Target, a substrate-binding periplasmic transport protein from Enterobacterales (possibly one domain of it): MAFSVGEEELRGIDTKPLVGNLAAWNYFESVDNPTNQAFVADYKAYAKAHKLPNADTVVTNDPMEATYVGIHMWAQAVEKAGTTDVDKVRAAMAGQSFKAPSGFTLTMDATNHHLHKPVMIGEIEGNGQFNVVWQTEEPVRAQPWSPFIAGNDKKPDQPMKTASN

Starting design, a 65-residue minibinder: SFDIFEQFDSPEEILEKLLEIMGGFLDEKIISYLRLSVEDEENGEELFRYFYSMFGENLEYIFSQ

Structure prediction before any mutation:
């Protein structure tokens, strides 16, 4: 199993030898927008209040942001459907949108039920963070692979992937 | 691998682990919907599996950290 290097991995190692290397994700903690500022602040406050291990150095990353987005959009669909009937909730998911910490408003594609996300390229810095050096102007189709996210020939229908090559 | 969630004993176990990691991001209404999907004997399993089908690989990543 292979994963891309993100903020959580950098938190546990000496990052100096990695400075300048690039990673591709749909989100980096360092993105500068008000939604992300609240997202990061909420997580760090939660970690401190609940005395999580290493609370002073917790980070957010792409898988955490993707899960956050997913839970919220799923909950929006449950609320709209007004029932726990999965067929009705799935129908309510079509066309749902959510303003994500990435700074983009994401929409569930009504025709194929795929969530289109931005792609970002981040450059590793010496402080364990990434500098975003490029990003798509609009959300794009999610990539179906990852050398970090297991073999493609056996994947289920529901990949949320950490993109890595 | 894709089978990481099959290592849990129940949807309740998955939910409790999720709330341990992500609870600070979620208000009580969202948590109540998650609990309902686990507790609803008639529809909950399929609704929870739908949730998992969309985000399971990210959950596997988060749980493995």
């Amino acid at each position: 199993m292979a994963f891309s290097v993100g903020e959580e991995e950098l938190r546990g190692i000496d990052t100096k030898p990695l400075v300048g290397n690039l990673a591709a994700w749909n989100y980096f903690e360092s993105v500068d927008n008000p939604t992300n500022q609240a997202f990061v602040a909420d997580y760090k406050a939660y970690a401190k209040a609940h005395k999580l291990p290493n609370a002073d150095t917790v980070v957010t990353n792409d898988p955490m942001e993707a899960t956050y987005v997913g839970i919220h959009m799923w909950a929006q669909a449950v609320e709209k459907a007004g029932t726990t009937d999965v067929d009705k909730v799935r129908a309510a998911m079509a066309g749902q949108s959510f303003k994500a910490p990435s700074g983009f408003t994401l929409t569930m594609d009504a025709t194929n039920h795929h969530l289109h996300k931005p792609v970002m390229i981040g450059e590793i810095e010496g402080n364990g963070q990434f500098n975003v050096v490029w990003q798509t102007e609009e959300p794009v189709r999610a990539q179906p692979w990852s050398p970090f996210i297991a073999g493609n020939d056996k994947k289920p229908d529901q990949p949320m992937k950490t993109a890595s090559n | 691998s894709f089978d990481i969630f099959e290592q849990f004993d129940s949807p309740e176990e998955i939910l409790e682990k999720l709330l341990e990691i992500m609870g600070g991001f979620l208000d009580e209404k969202i948590i109540s919907y998650l609990r309902l999907s686990v507790e609803d004997e008639e529809n909950g399993e399929e609704l929870f599996r739908y949730f998992y089908s969309m985000f399971g690989e990210n959950l596997e990543y988060i749980f493995s950290q």

The site on the target is largely helical. It presents a nonpolar stretch through P63, M64, I71, W74, A75 and V78, an aromatic group made up of F39, Y43, Y46 and Y68, and a loop around T84. The binder's first helix lies against the aromatic group, its second runs past A75 and E79, and its third reaches from the T84 loop to P63. All structures and effects on binding described here are computed by a prediction model, and none is measured in a laboratory. Edits always name binder residues, and each candidate is built from the running best and compared with it.

The first candidate is E57Y, at a third-helix glutamate with no lasting target contact. Predicted binding is unchanged. The tyrosine finds no steady partner either, which probably explains why exchanging a charge for a ring matters so little here.

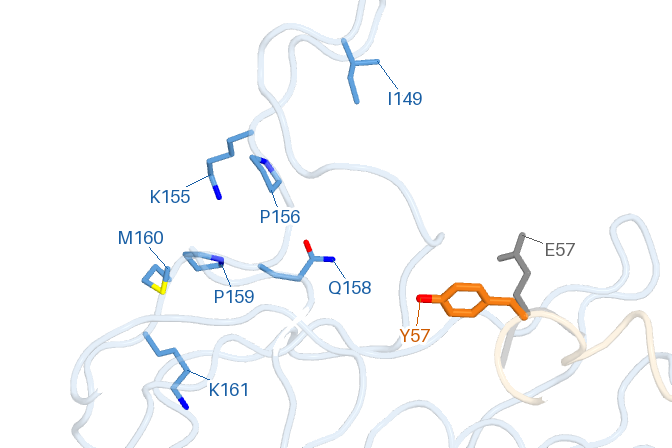
E57Y near target residues K155, P156 and Q158, with the old side chain gray, the new one orange and the target's residues blue. The close-ups each come from a single predicted structure, whose polar contacts are dashed; a bond that most other predictions lack is treated as absent in the text.

L18Q+N58Y alters a leucine resting on the target's I71 and an asparagine against its P63. This candidate comes out behind in the prediction. Q18 still meets I71, and Y58 extends to the target's M64 as well as P63, while the binder's M22 loses M64. A polar amide may suit I71 poorly, or the tyrosine may crowd its neighbors; the pair cannot separate these possibilities.

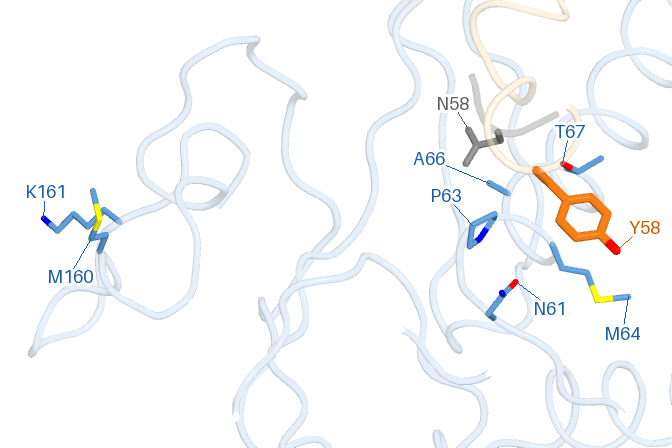
N58Y beside target residues P63, M64 and T67.

In L47R+N58A, the leucine being replaced touches the target's W74, V78, T84 and V89, and the asparagine again lies on P63. The prediction shows no real difference. R47 hydrogen-bonds to the target's T84 and lies against V86, and A58 keeps P63. The binder's D40 and N43 lose their own hydrogen bonds to T84, so the arginine may simply trade one set of interactions for another.

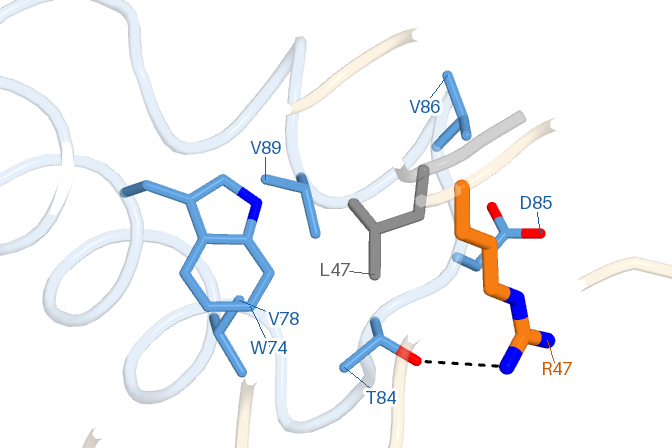
L47R among target residues W74, V78, T84 and V86.

F25R replaces a first-helix phenylalanine nestled among the target's F39, D42, Y43, M64 and Y68. Predicted binding is sharply reduced. The arginine forms a salt bridge with D42 and a hydrogen bond to Y68, but lets go of Y43 and M64. A largely aromatic pocket probably favors a flat, nonpolar ring, and the new polar bonds seem not to repay the lost packing and the cost of stripping water from a charge.

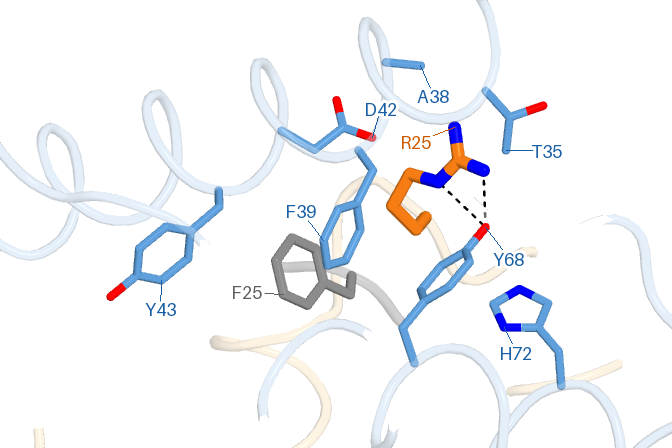
F25R with target residues F39, D42, Y43 and Y68.

F25R+E57K combines the same replacement of the pocket phenylalanine with an edit at the glutamate that has no steady partner. It comes out behind in the prediction, by a smaller margin than F25R alone. Here R25 touches the target's F39, Y43 and Y68 without the salt bridge, and K57 holds no lasting contact. Loss of the ring is again the likely cost, though the contacts do not explain the milder penalty.

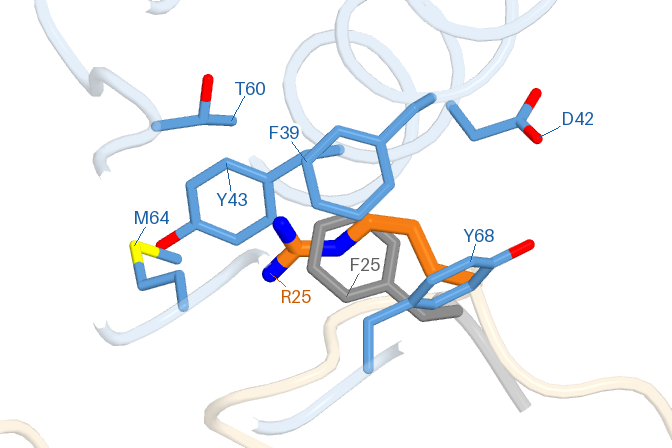
F25R, as modelled together with E57K, among target residues F39, Y43, M64 and Y68.

F2Y+M54L changes a phenylalanine with no stable target contact and a methionine lying on the target's W74 and M93. Predicted binding holds level. Y2 stays out of the interface, and L54 only grazes the methionine's partners, which suggests that close packing at position 54 is not essential in this design.

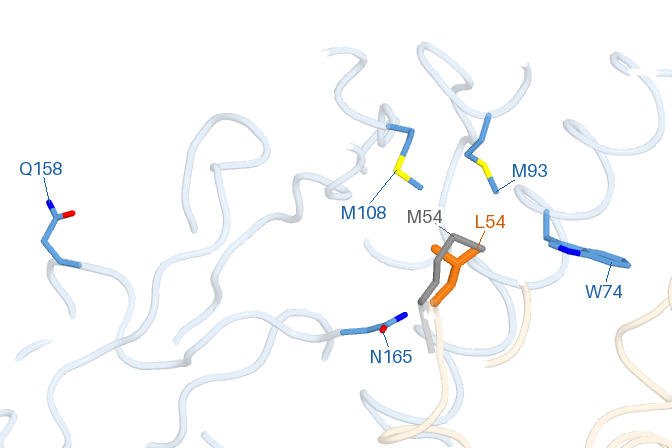
M54L near target residues W74, M93 and M108.

Y33I edits a second-helix tyrosine that spans the target's W74, A75, V78 and E79. The candidate comes out ahead in the prediction and becomes the running best. Isoleucine keeps A75, V78 and E79 but releases W74, while the binder's V38 gains contact with W74 and its L34 with I71. A compact, branched side chain may fit the small aliphatic surface of A75 and V78 better and let the helix settle against its neighbors.

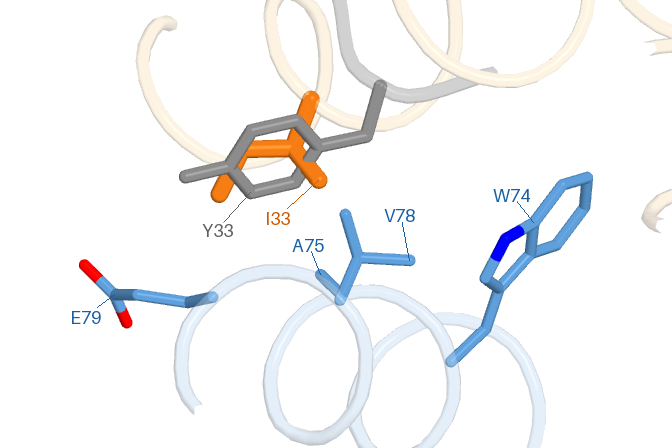
Y33I against target residues W74, A75, V78 and E79.

With I33 carried forward, M22L+L47Q changes a methionine touching the target's M64, T67 and Y68 and a leucine now on its T84, V86 and V89. Predicted binding is reduced. L22 retains only T67, whereas Q47 hydrogen-bonds to W74 and the T84 backbone and keeps both valines close. Since position 47 accepted arginine in an earlier pair, the shorter reach of L22 is a plausible cause, but neither edit is tested alone.

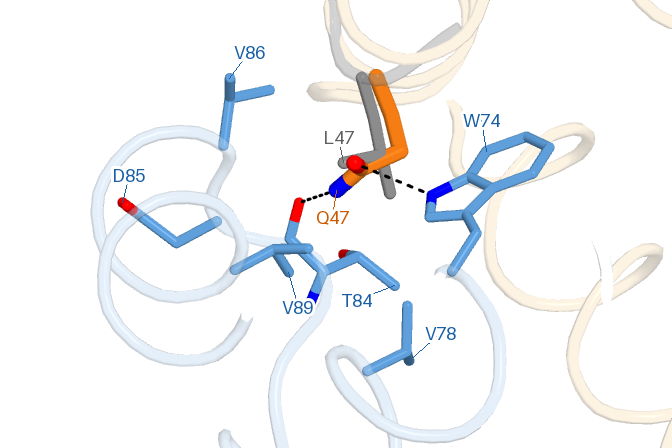
L47Q among target residues W74, T84, V86 and V89.

L36A+F51M replaces a leucine that only skims the target's T84 and a phenylalanine resting on its W74. The prediction neither gains nor loses. A36 remains marginal, and M51 lightly brushes the target's G70 and I71. The binder's S37 gains a hydrogen bond to W74, which may help offset the packing lost around that ring.

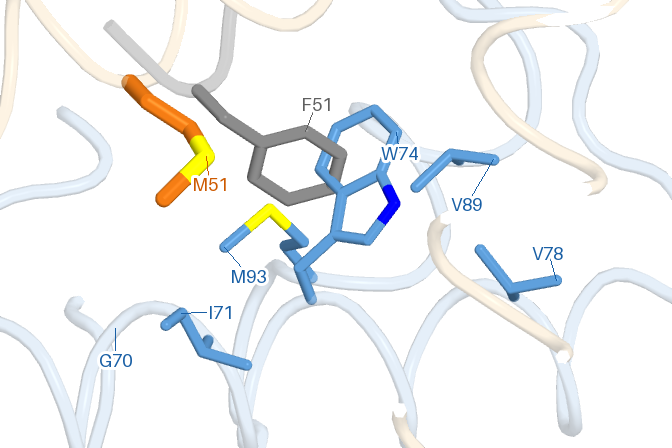
F51M near target residues G70, I71 and W74.

I30Y+F55W enlarges an isoleucine on the target's H72 and A75 and a phenylalanine over its G70. Predicted binding stays where it was. Y30 keeps the same partners and W55 adds the target's T67, but the binder's L34 and S37 slip off W74. There appears to be room for larger rings, with no net benefit from filling it.

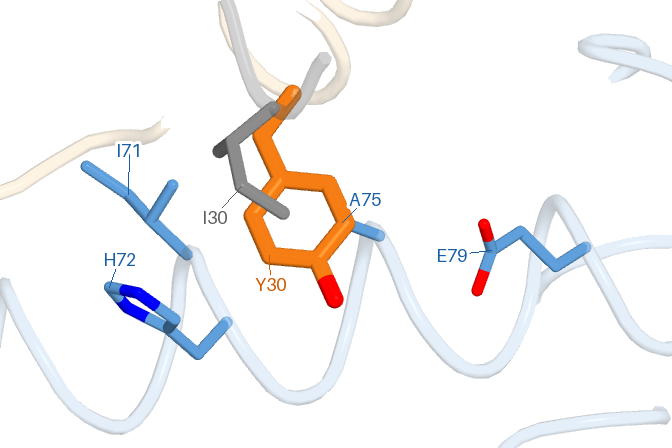
I30Y beside target residues H72 and A75.

G23S adds a side chain to a first-helix glycine in faint contact with the target's Y46. The predicted result is a tie with the running best. Serine makes a hydrogen bond to Y46, while the binder's F25 loses touch with D42. A bond at the rim of an interface competes with water, so it may be worth little by itself.

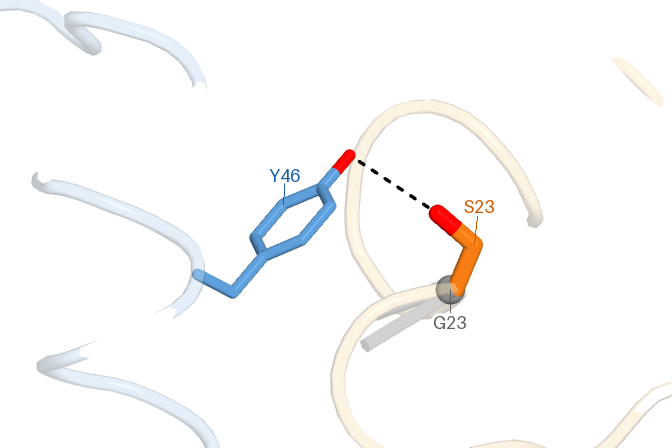
G23S next to the target's Y46.

E20S concerns a glutamate whose backbone hydrogen-bonds to that same Y46. Again, predicted binding is unchanged. Serine preserves the bond, as one would expect of an interaction that uses the main chain and does not need the side chain.

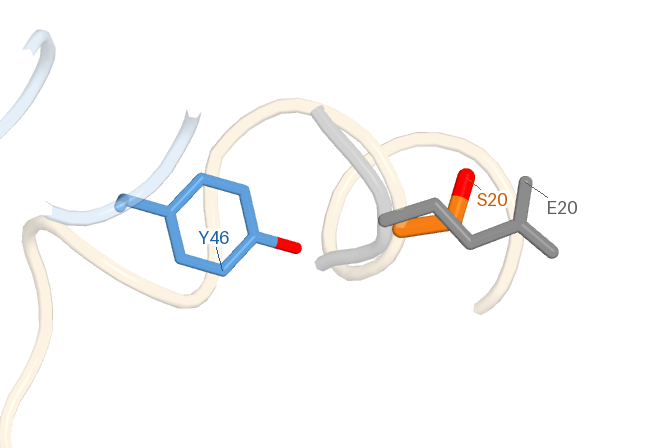
E20S next to the target's Y46.

N58S+I62V shortens the asparagine on the target's P63 and an isoleucine touching its P63, M64 and T67. Predicted binding is improved, and both edits enter the running best. S58 keeps P63 and hydrogen-bonds to T67, V62 keeps P63 and M64 but leaves T67, and the binder's Q65 gains a hydrogen bond to the target's N61. Smaller side chains may let this end of the helix sit more comfortably, although the credit belongs to the pair.

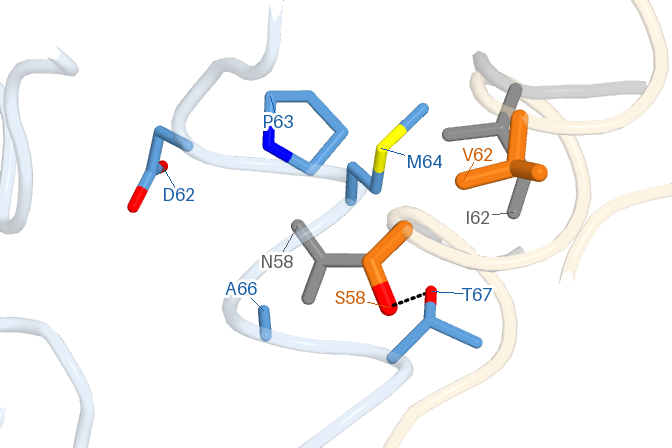
N58S and I62V by target residues P63, M64 and T67.

L18E places a carboxylate where leucine rests on the target's I71. The prediction puts this candidate behind. E18 still touches I71, but an isoleucine offers nothing to balance a charge. Together with the earlier candidate containing L18Q, this suggests that the position needs a nonpolar side chain.

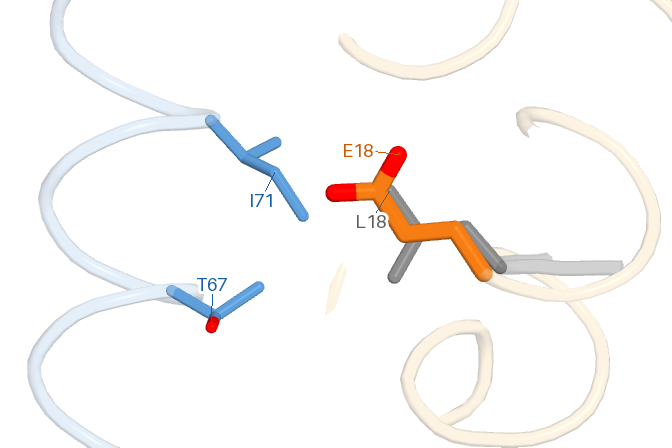
L18E with target residues T67 and I71.

I30A+L34Q changes the isoleucine on the target's H72 and A75 and a leucine against its I71 and W74. The outcome is reduced predicted binding. A30 loses A75, while Q34 keeps both partners and hydrogen-bonds to the I71 backbone; the binder's S37 loses its hydrogen bond to W74. Both edits remove hydrocarbon from the middle of the interface, a likely cost that cannot be assigned to either one.

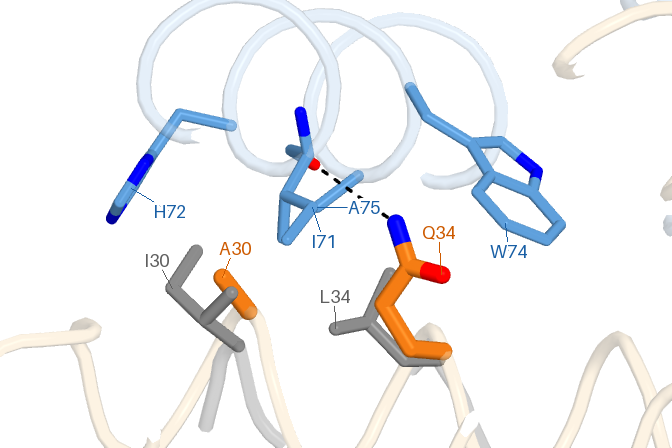
I30A and L34Q facing target residues I71, H72, W74 and A75.

I33Y+L47F restores tyrosine in place of the isoleucine on the target's A75, V78 and E79, and replaces the leucine on its T84, V86 and V89. The candidate draws level in the prediction. Y33 adds a hydrogen bond to E79, and F47 leaves the leucine's partners for W74. Because isoleucine was earlier favored at position 33, a loss there may be masking a gain from F47.

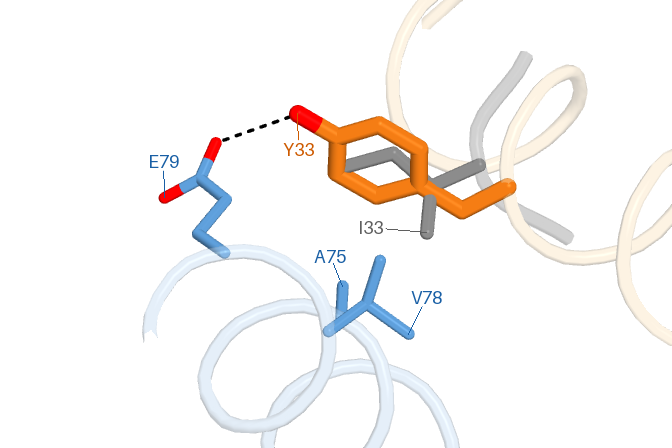
I33Y against target residues A75, V78 and E79.

G23S+L47F edits the glycine near the target's Y46 and the same leucine on its T84, V86 and V89, leaving I33 in place. It comes out ahead in the prediction and becomes the running best. S23 hydrogen-bonds to Y46, F47 lies against W74, and the binder's N43 gains a hydrogen bond to the T84 backbone. G23S alone made no difference on an earlier design, so the meeting of two aromatic rings is the likelier source of the gain. L47F is never tested alone, however, and the edits may cooperate.

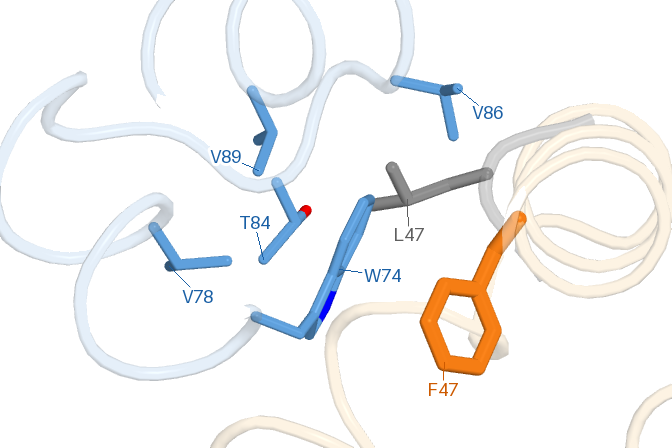
L47F among target residues W74, T84, V86 and V89.

The overall best carries G23S+Y33I+L47F+N58S+I62V. Its predicted binding is greatly improved over the starting design, and its interface is modelled with confidence.

Final design: SFDIFEQFDSPEEILEKLLEIMSGFLDEKIISILRLSVEDEENGEEFFRYFYSMFGESLEYVFSQ

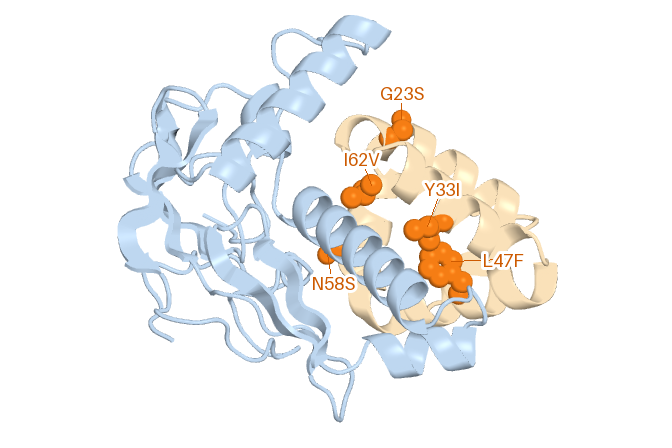
The whole final complex, with the target pale blue, the binder pale orange and the side chains that differ from the start shown as orange spheres.

For this target, the predictions favor a mostly nonpolar binding face. The clearest preferences are for phenylalanine at binder position 25, in the pocket lined by the target's F39, Y43, M64 and Y68, for leucine at 18 against I71, and for isoleucine at 33 over A75 and V78. Evidence from paired edits also supports methionine at 22, substantial hydrophobic side chains at 30 and 34, phenylalanine at 47 against the target's W74, and small residues at 58 and 62 beside its P63.

Polar contacts border this face in the final model: the binder's K29 pairs with the target's E79, S23 bonds to Y46, and N43 bonds to the backbone of T84 and V86. Binder positions 2, 20, 36, 51, 54, 55 and 57 accept the replacements tried with little predicted effect.

The predictions argue against a charge in the aromatic pocket or at position 18 against the target's I71, and against giving up central nonpolar packing for a new hydrogen bond or salt bridge. Several candidates gain such bonds and still come out behind in the prediction, so these are best added where the packing can stay intact.